Fitting an antibody Fv to an I36 peptidase inhibitor

An asparagine, set in a loop between two strands, is held by the starting antibody through both hydrogen bonds and packing. It belongs to the target, a family I36 peptidase inhibitor from Allokutzneria. All structures and binding outcomes here are computed, not measured.

Target sequence: MRKQATVLGLTTALAAIALATPATASAAAGFEGCDTYTNGTVCARVNATSVEVRYQKTGGSTANTTFGYRYGNLYYTGPTVSIAVGKTVTKKMPLTRKPGTILQGIVASAGTEISHGLKTMYIRT

Starting Fv: VH: QVQLVQSGAEVKKPGSSVKVSCKASGYIYRTAIQHWVRQAPGQGLEWIGYIIPKFGTTEYNQKFKDKATITADESTNTAYMELSSLRSEDTAVYYCARGDGVDIYWGQGTLVTVSS VL: DIQMTQSPSTLSASVGDRVTITCSASSSVFAAHWYQQKPGKAPKLLIYTTDVLQSGVPARFSGSGSGTEFTLTISSLQPDDFATYYCHQDMNTPYTFGQGTKVEVK

Binder residues are marked VH or VL, and unmarked residues are the target's. Numbering runs sequentially along each chain. VH meets that asparagine, N73, and the adjoining L74 and Y75, while VL covers the loops around G100 and R124. Each variant is made from the template, the best design so far.

Variant 1 is VH F55Y, in CDR-H2, where the phenylalanine rests against E113. Is it predicted to bind better than the template, worse, or about the same?

Result: Far worse. No reliable pose emerges, so the contacts cannot explain why one added hydroxyl costs so much.

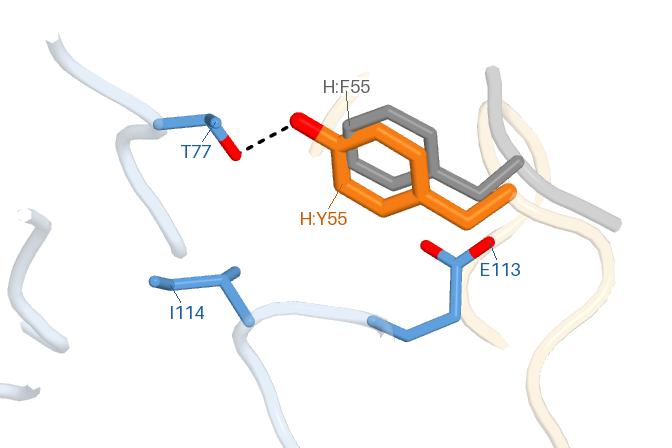
VH F55Y near T77, E113 and I114, with the old side chain gray, the new one orange and target residues blue. Only one of the repeated predictions is pictured each time, with dashes for its possible hydrogen bonds; only those that persist from model to model count as bonds in the text.

Variant 2 is VH F55Y + VH I104F. VH F55 lies against E113, and VH I104, in CDR-H3, only grazes N73. Should the pair help, hurt or be neutral?

Result: It helps predicted binding and becomes the template. VH Y55 hydrogen-bonds to T77 and contacts E113 and I114, while VH F104 settles against N73. Since the tyrosine alone fares badly, VH I104F makes the difference here, perhaps because its ring reaches a surface that isoleucine leaves uncovered. Whether the tyrosine adds anything is unresolved.

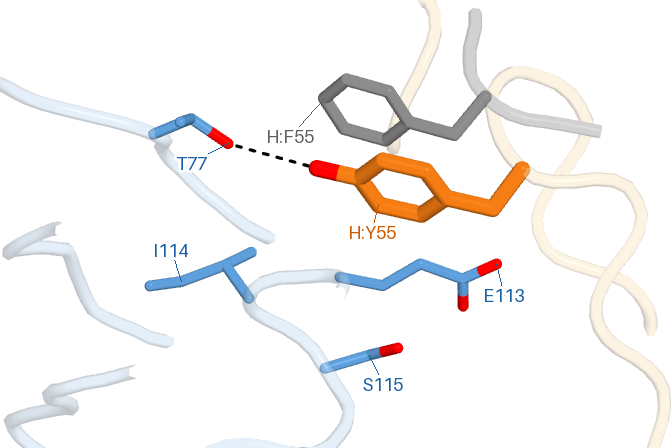
VH F55Y beside T77, E113, I114 and S115.

Variant 3 is VH F104D + VL Y48S. VH F104 covers N73, and the framework residue VL Y48 lies against K98 and G100 and hydrogen-bonds to the P99 backbone. Would these mutations be expected to raise or lower binding?

Result: Lower it, most likely by a lot. The Fv cannot be placed with confidence. Trading two rings for short polar groups probably removes packing from both chains, though neither mutation can be blamed alone.

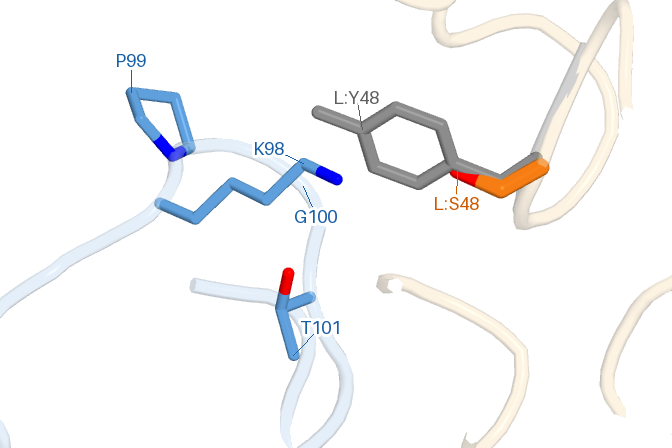
VL Y48S laid onto the template's pose, with K98, P99, G100 and T101.

Variant 4 is VH G99N, replacing a CDR-H3 glycine that just brushes N73. How would it change the modelled interaction?

Result: It would greatly weaken it, leaving no dependable pose. Glycine takes little room and permits unusual backbone angles, and the loop may need either property.

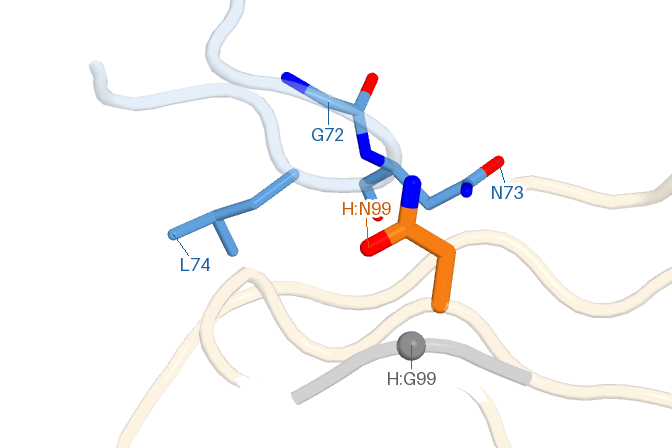
VH G99N laid onto the template's pose, near G72, N73 and L74.

Variant 5, VH G99L, puts a hydrophobic side chain on the same glycine beside N73. Is the predicted binder better, worse or much the same?

Result: Far worse, again without a trustworthy pose. Polar and hydrophobic replacements both lose, which suggests that giving up glycine matters more than polarity.

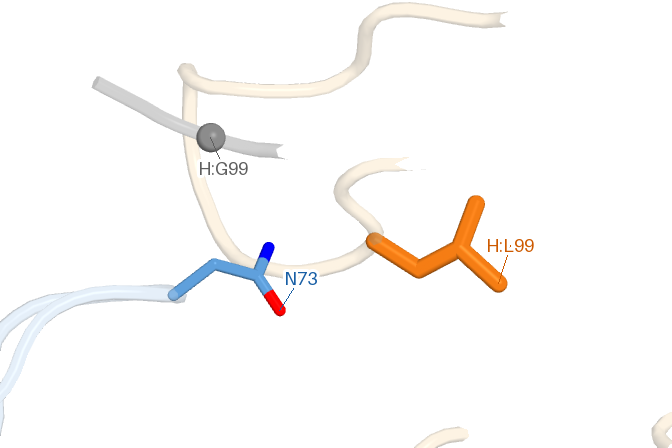
VH G99L laid onto the template's pose, next to N73.

Variant 6 is VH G101E + VL V52Y. The CDR-H3 glycine skims Y71 and L74, and the CDR-L2 valine hardly reaches P99, G100 and R124. How does the pair rate: helpful, harmful or neutral?

Result: Helpful in the prediction, and both mutations enter the template. VH E101 packs against Y71, L74 and K98, and its backbone hydrogen-bonds to T101. VL Y52 spreads over P99, G100 and R124. The salt bridge from VH D103 to K98 is lost. Longer side chains plausibly repay that loss by filling gaps, and glutamate suits a neighboring lysine, but the two contributions cannot be separated.

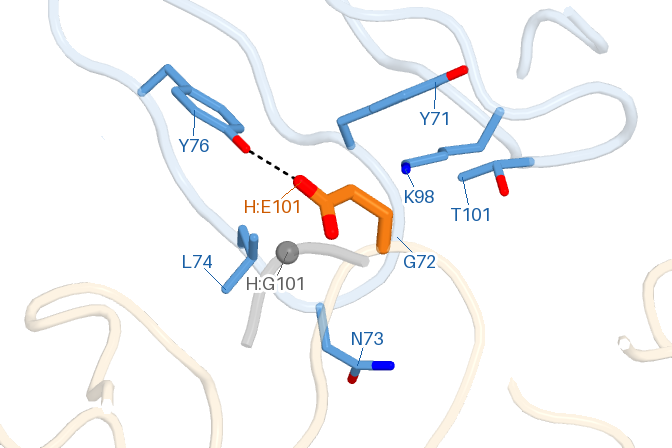
VH G101E with Y71, L74, K98 and T101, the old binder laid onto the new pose.

Variant 7 is VL F30Y, in CDR-L1, where the ring sits against I102, Y122 and R124. Should binding rise or fall relative to the template?

Result: It is expected to fall. The tyrosine keeps I102 and Y122 but meets R124 through a hydrogen bond from its own backbone instead of packing. The pose shifts, and VL M91 loses I102. The hydroxyl may not fit without disturbing this largely hydrophobic patch.

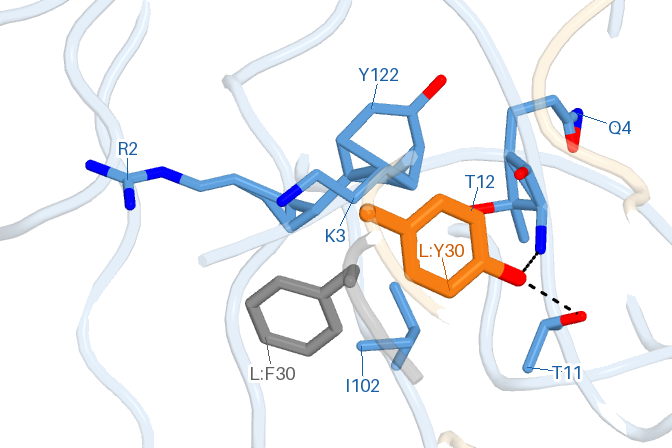
VL F30Y with I102, Y122 and N-terminal target residues including R2, K3 and Q4.

Variant 8 is VH E101G + VL Y48W. VH E101 engages Y71, L74, K98 and T101, while VL Y48 touches G100 and hydrogen-bonds to the P99 backbone. What would happen to the interaction?

Result: It is predicted to weaken sharply, with no convincing pose. Glycine gives up the glutamate's reach, and tryptophan is bulkier than tyrosine and lacks its hydroxyl. Either change, or both, could be responsible.

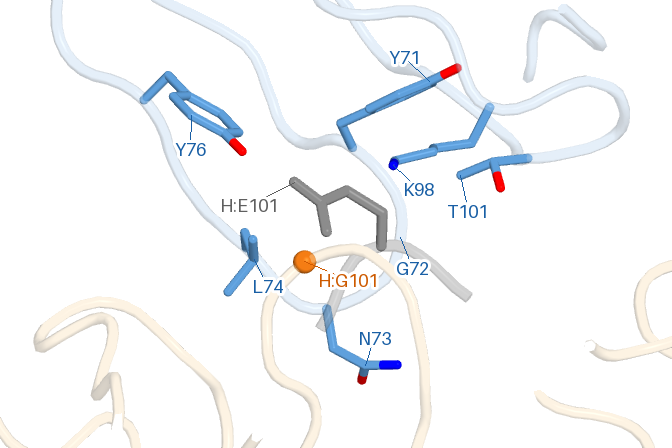
VH E101G laid onto the template's pose, with Y71, L74, K98 and T101.

Variant 9 is VH G99Y. In the current template, this glycine lightly touches N73 and L74. Is the variant modelled as a better binder, a worse one or an equal?

Result: A worse one. The tyrosine packs against N73 and L74, but VH E101 loses its hold on L74. The ring may compete with that neighbor or reshape the loop, consistent with a preference for glycine here.

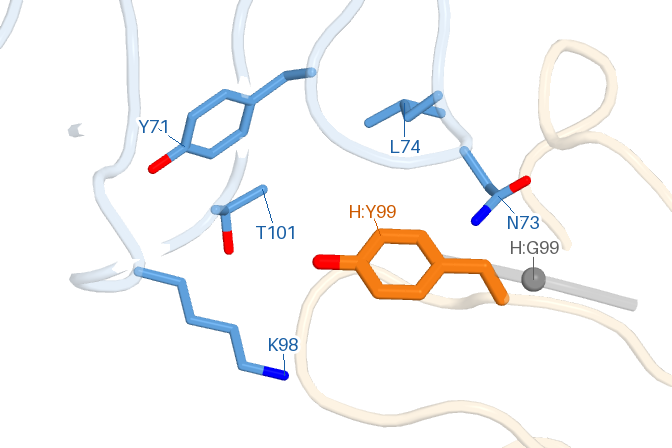
VH G99Y among Y71, N73, L74, K98 and T101.

Variant 10 is VH I33N + VH Y55H. VH I33, in CDR-H1, shares a backbone-to-backbone hydrogen bond with N73 and leans on N73 and Y75. VH Y55 covers E113 and I114. Do these mutations help, hurt or do neither?

Result: They hurt predicted binding badly. VH N33 keeps the backbone bond but loses the packing, and VH H55 only grazes T77 and E113. The pose moves, and VL T49 no longer rests on R124. Reduced nonpolar contact is a likely cause, though each mutation's share is unknown.

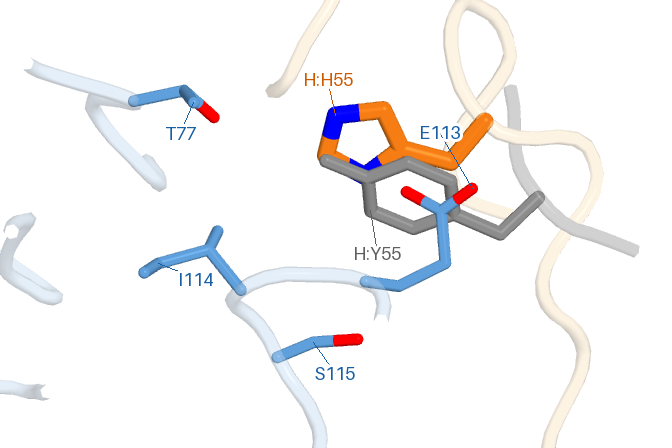
VH Y55H beside T77, E113, I114 and S115.

Variant 11 is VH I33T + VH E101W. The isoleucine holds N73 and Y75, and the glutamate meets Y71, L74, K98 and T101. Would the pair raise or lower computed binding?

Result: Lower it, most likely steeply. The pose is too uncertain to assign contacts. Threonine may offer too little hydrophobic surface, or tryptophan may crowd the glutamate's site.

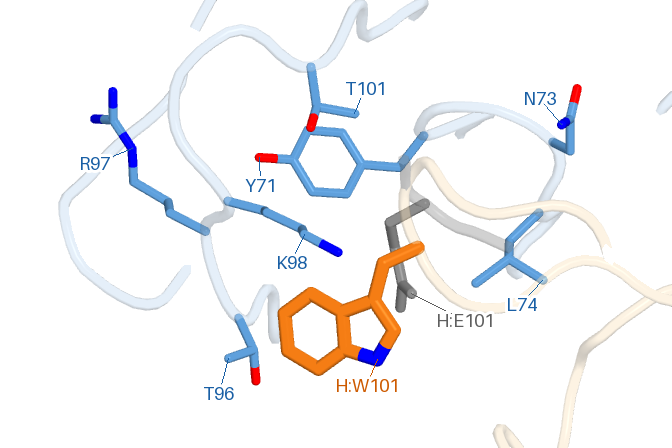
VH E101W with Y71, N73, L74, K98 and T101.

Variant 12 is VH I52L + VH F104Y. VH I52, in CDR-H2, presses on Y75, and VH F104 on N73. How would the modelled interaction respond?

Result: It likely wouldn't change, so the template stays. Both residues keep their packing, and VH Y104 adds a hydrogen bond to N73. Such a bond may merely replace one made with water, or the two mutations may offset each other.

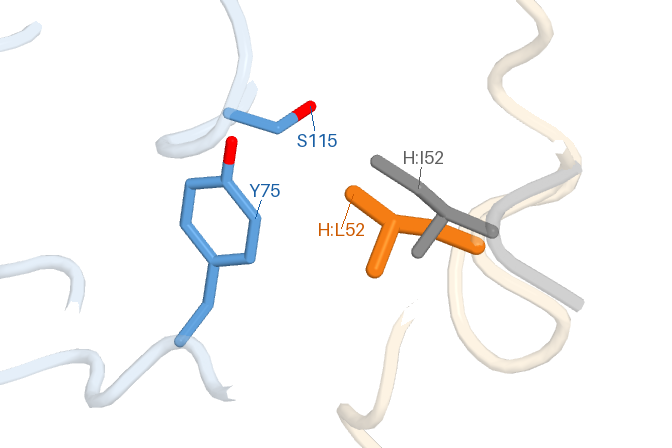
VH I52L near Y75 and S115.

Variant 13 is VH F104V + VL D90Y. The phenylalanine lies against N73, while the CDR-L3 aspartate scarcely reaches Y122. Is predicted binding better, worse or about the same?

Result: Worse. VH V104 only brushes N73, and VL Y90 finds no lasting target contact. This fits the idea that covering N73 takes a ring, though the VL mutation may also contribute.

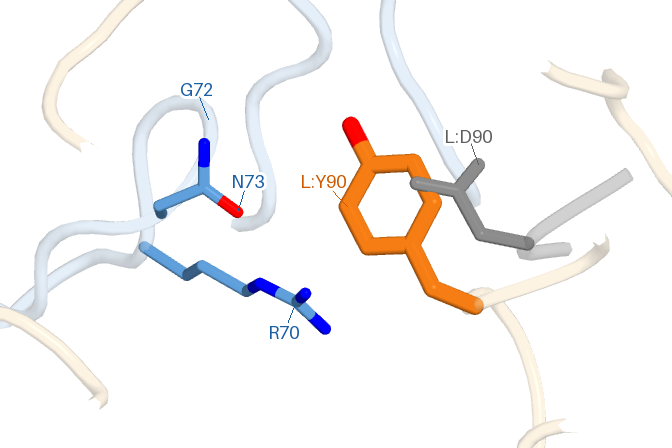
VL D90Y with R70, G72 and N73.

Variant 14 is VL Y95V, in CDR-L3, where the tyrosine makes glancing contact with R70. Should it help, hurt or be neutral?

Result: It helps predicted binding and is kept. The valine has no consistent contact with the target, so its own contacts do not explain the gain. Removing bulk might let nearby loops settle differently.

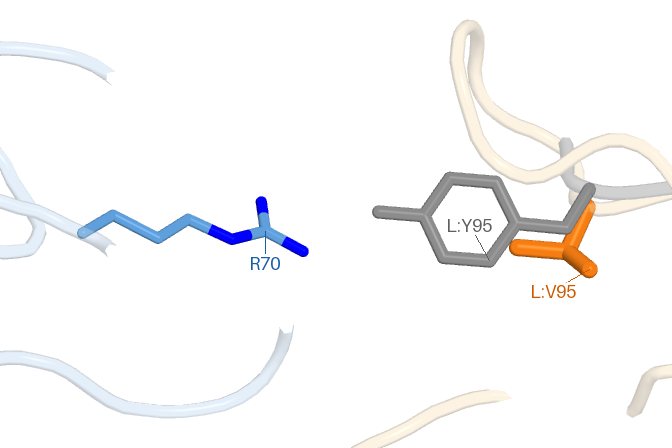
VL Y95V with R70.

The best design overall is variant 14, which carries VH F55Y + VH G101E + VH I104F + VL V52Y + VL Y95V. It is predicted to bind far better than the start, and its interface is modelled with confidence. That interface also includes hydrogen bonds from VH T57 to E113, from the VH D100 backbone to N73, and from VH E101 to Y76.

Final Fv: VH: QVQLVQSGAEVKKPGSSVKVSCKASGYIYRTAIQHWVRQAPGQGLEWIGYIIPKYGTTEYNQKFKDKATITADESTNTAYMELSSLRSEDTAVYYCARGDEVDFYWGQGTLVTVSS VL: DIQMTQSPSTLSASVGDRVTITCSASSSVFAAHWYQQKPGKAPKLLIYTTDYLQSGVPARFSGSGSGTEFTLTISSLQPDDFATYYCHQDMNTPVTFGQGTKVEVK

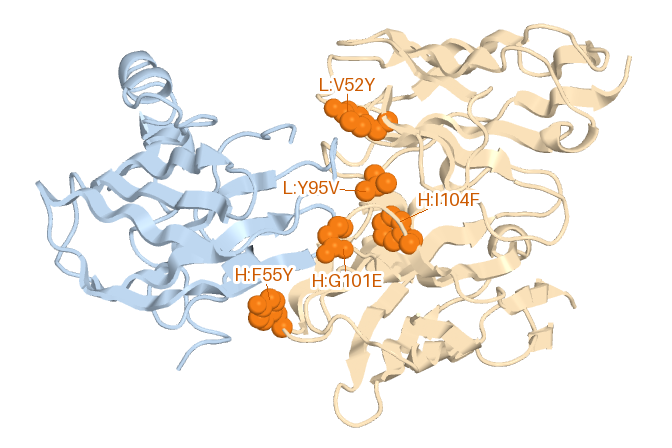
The whole final complex, target pale blue and binder pale orange, with side chains that differ from the start as orange spheres.

The predictions favor a binder that holds N73 through Y75 with backbone hydrogen bonds from VH T31, VH I33 and VH D100, surrounded by packing. That means a ring at VH 104 against N73, aliphatic side chains at VH 33 and VH 52 against Y75, and VH Y29 on L74. VH E101 spans Y71, L74 and K98, while VH Y55 covers E113 and I114 but is favored only alongside a ring at VH 104.

Across the loops from P99 to R124, the favored design uses tyrosines at VL 48 and VL 52, VL T49 against G100, hydrophobic VL F30 and VL M91 on I102 and Y122, and acidic VL D51 opposite R124. Valine is preferred to tyrosine at VL 95. The predictions argue against replacing VH G99, adding a hydroxyl to VL F30, and combining mutations that trade well-packed side chains for smaller polar ones.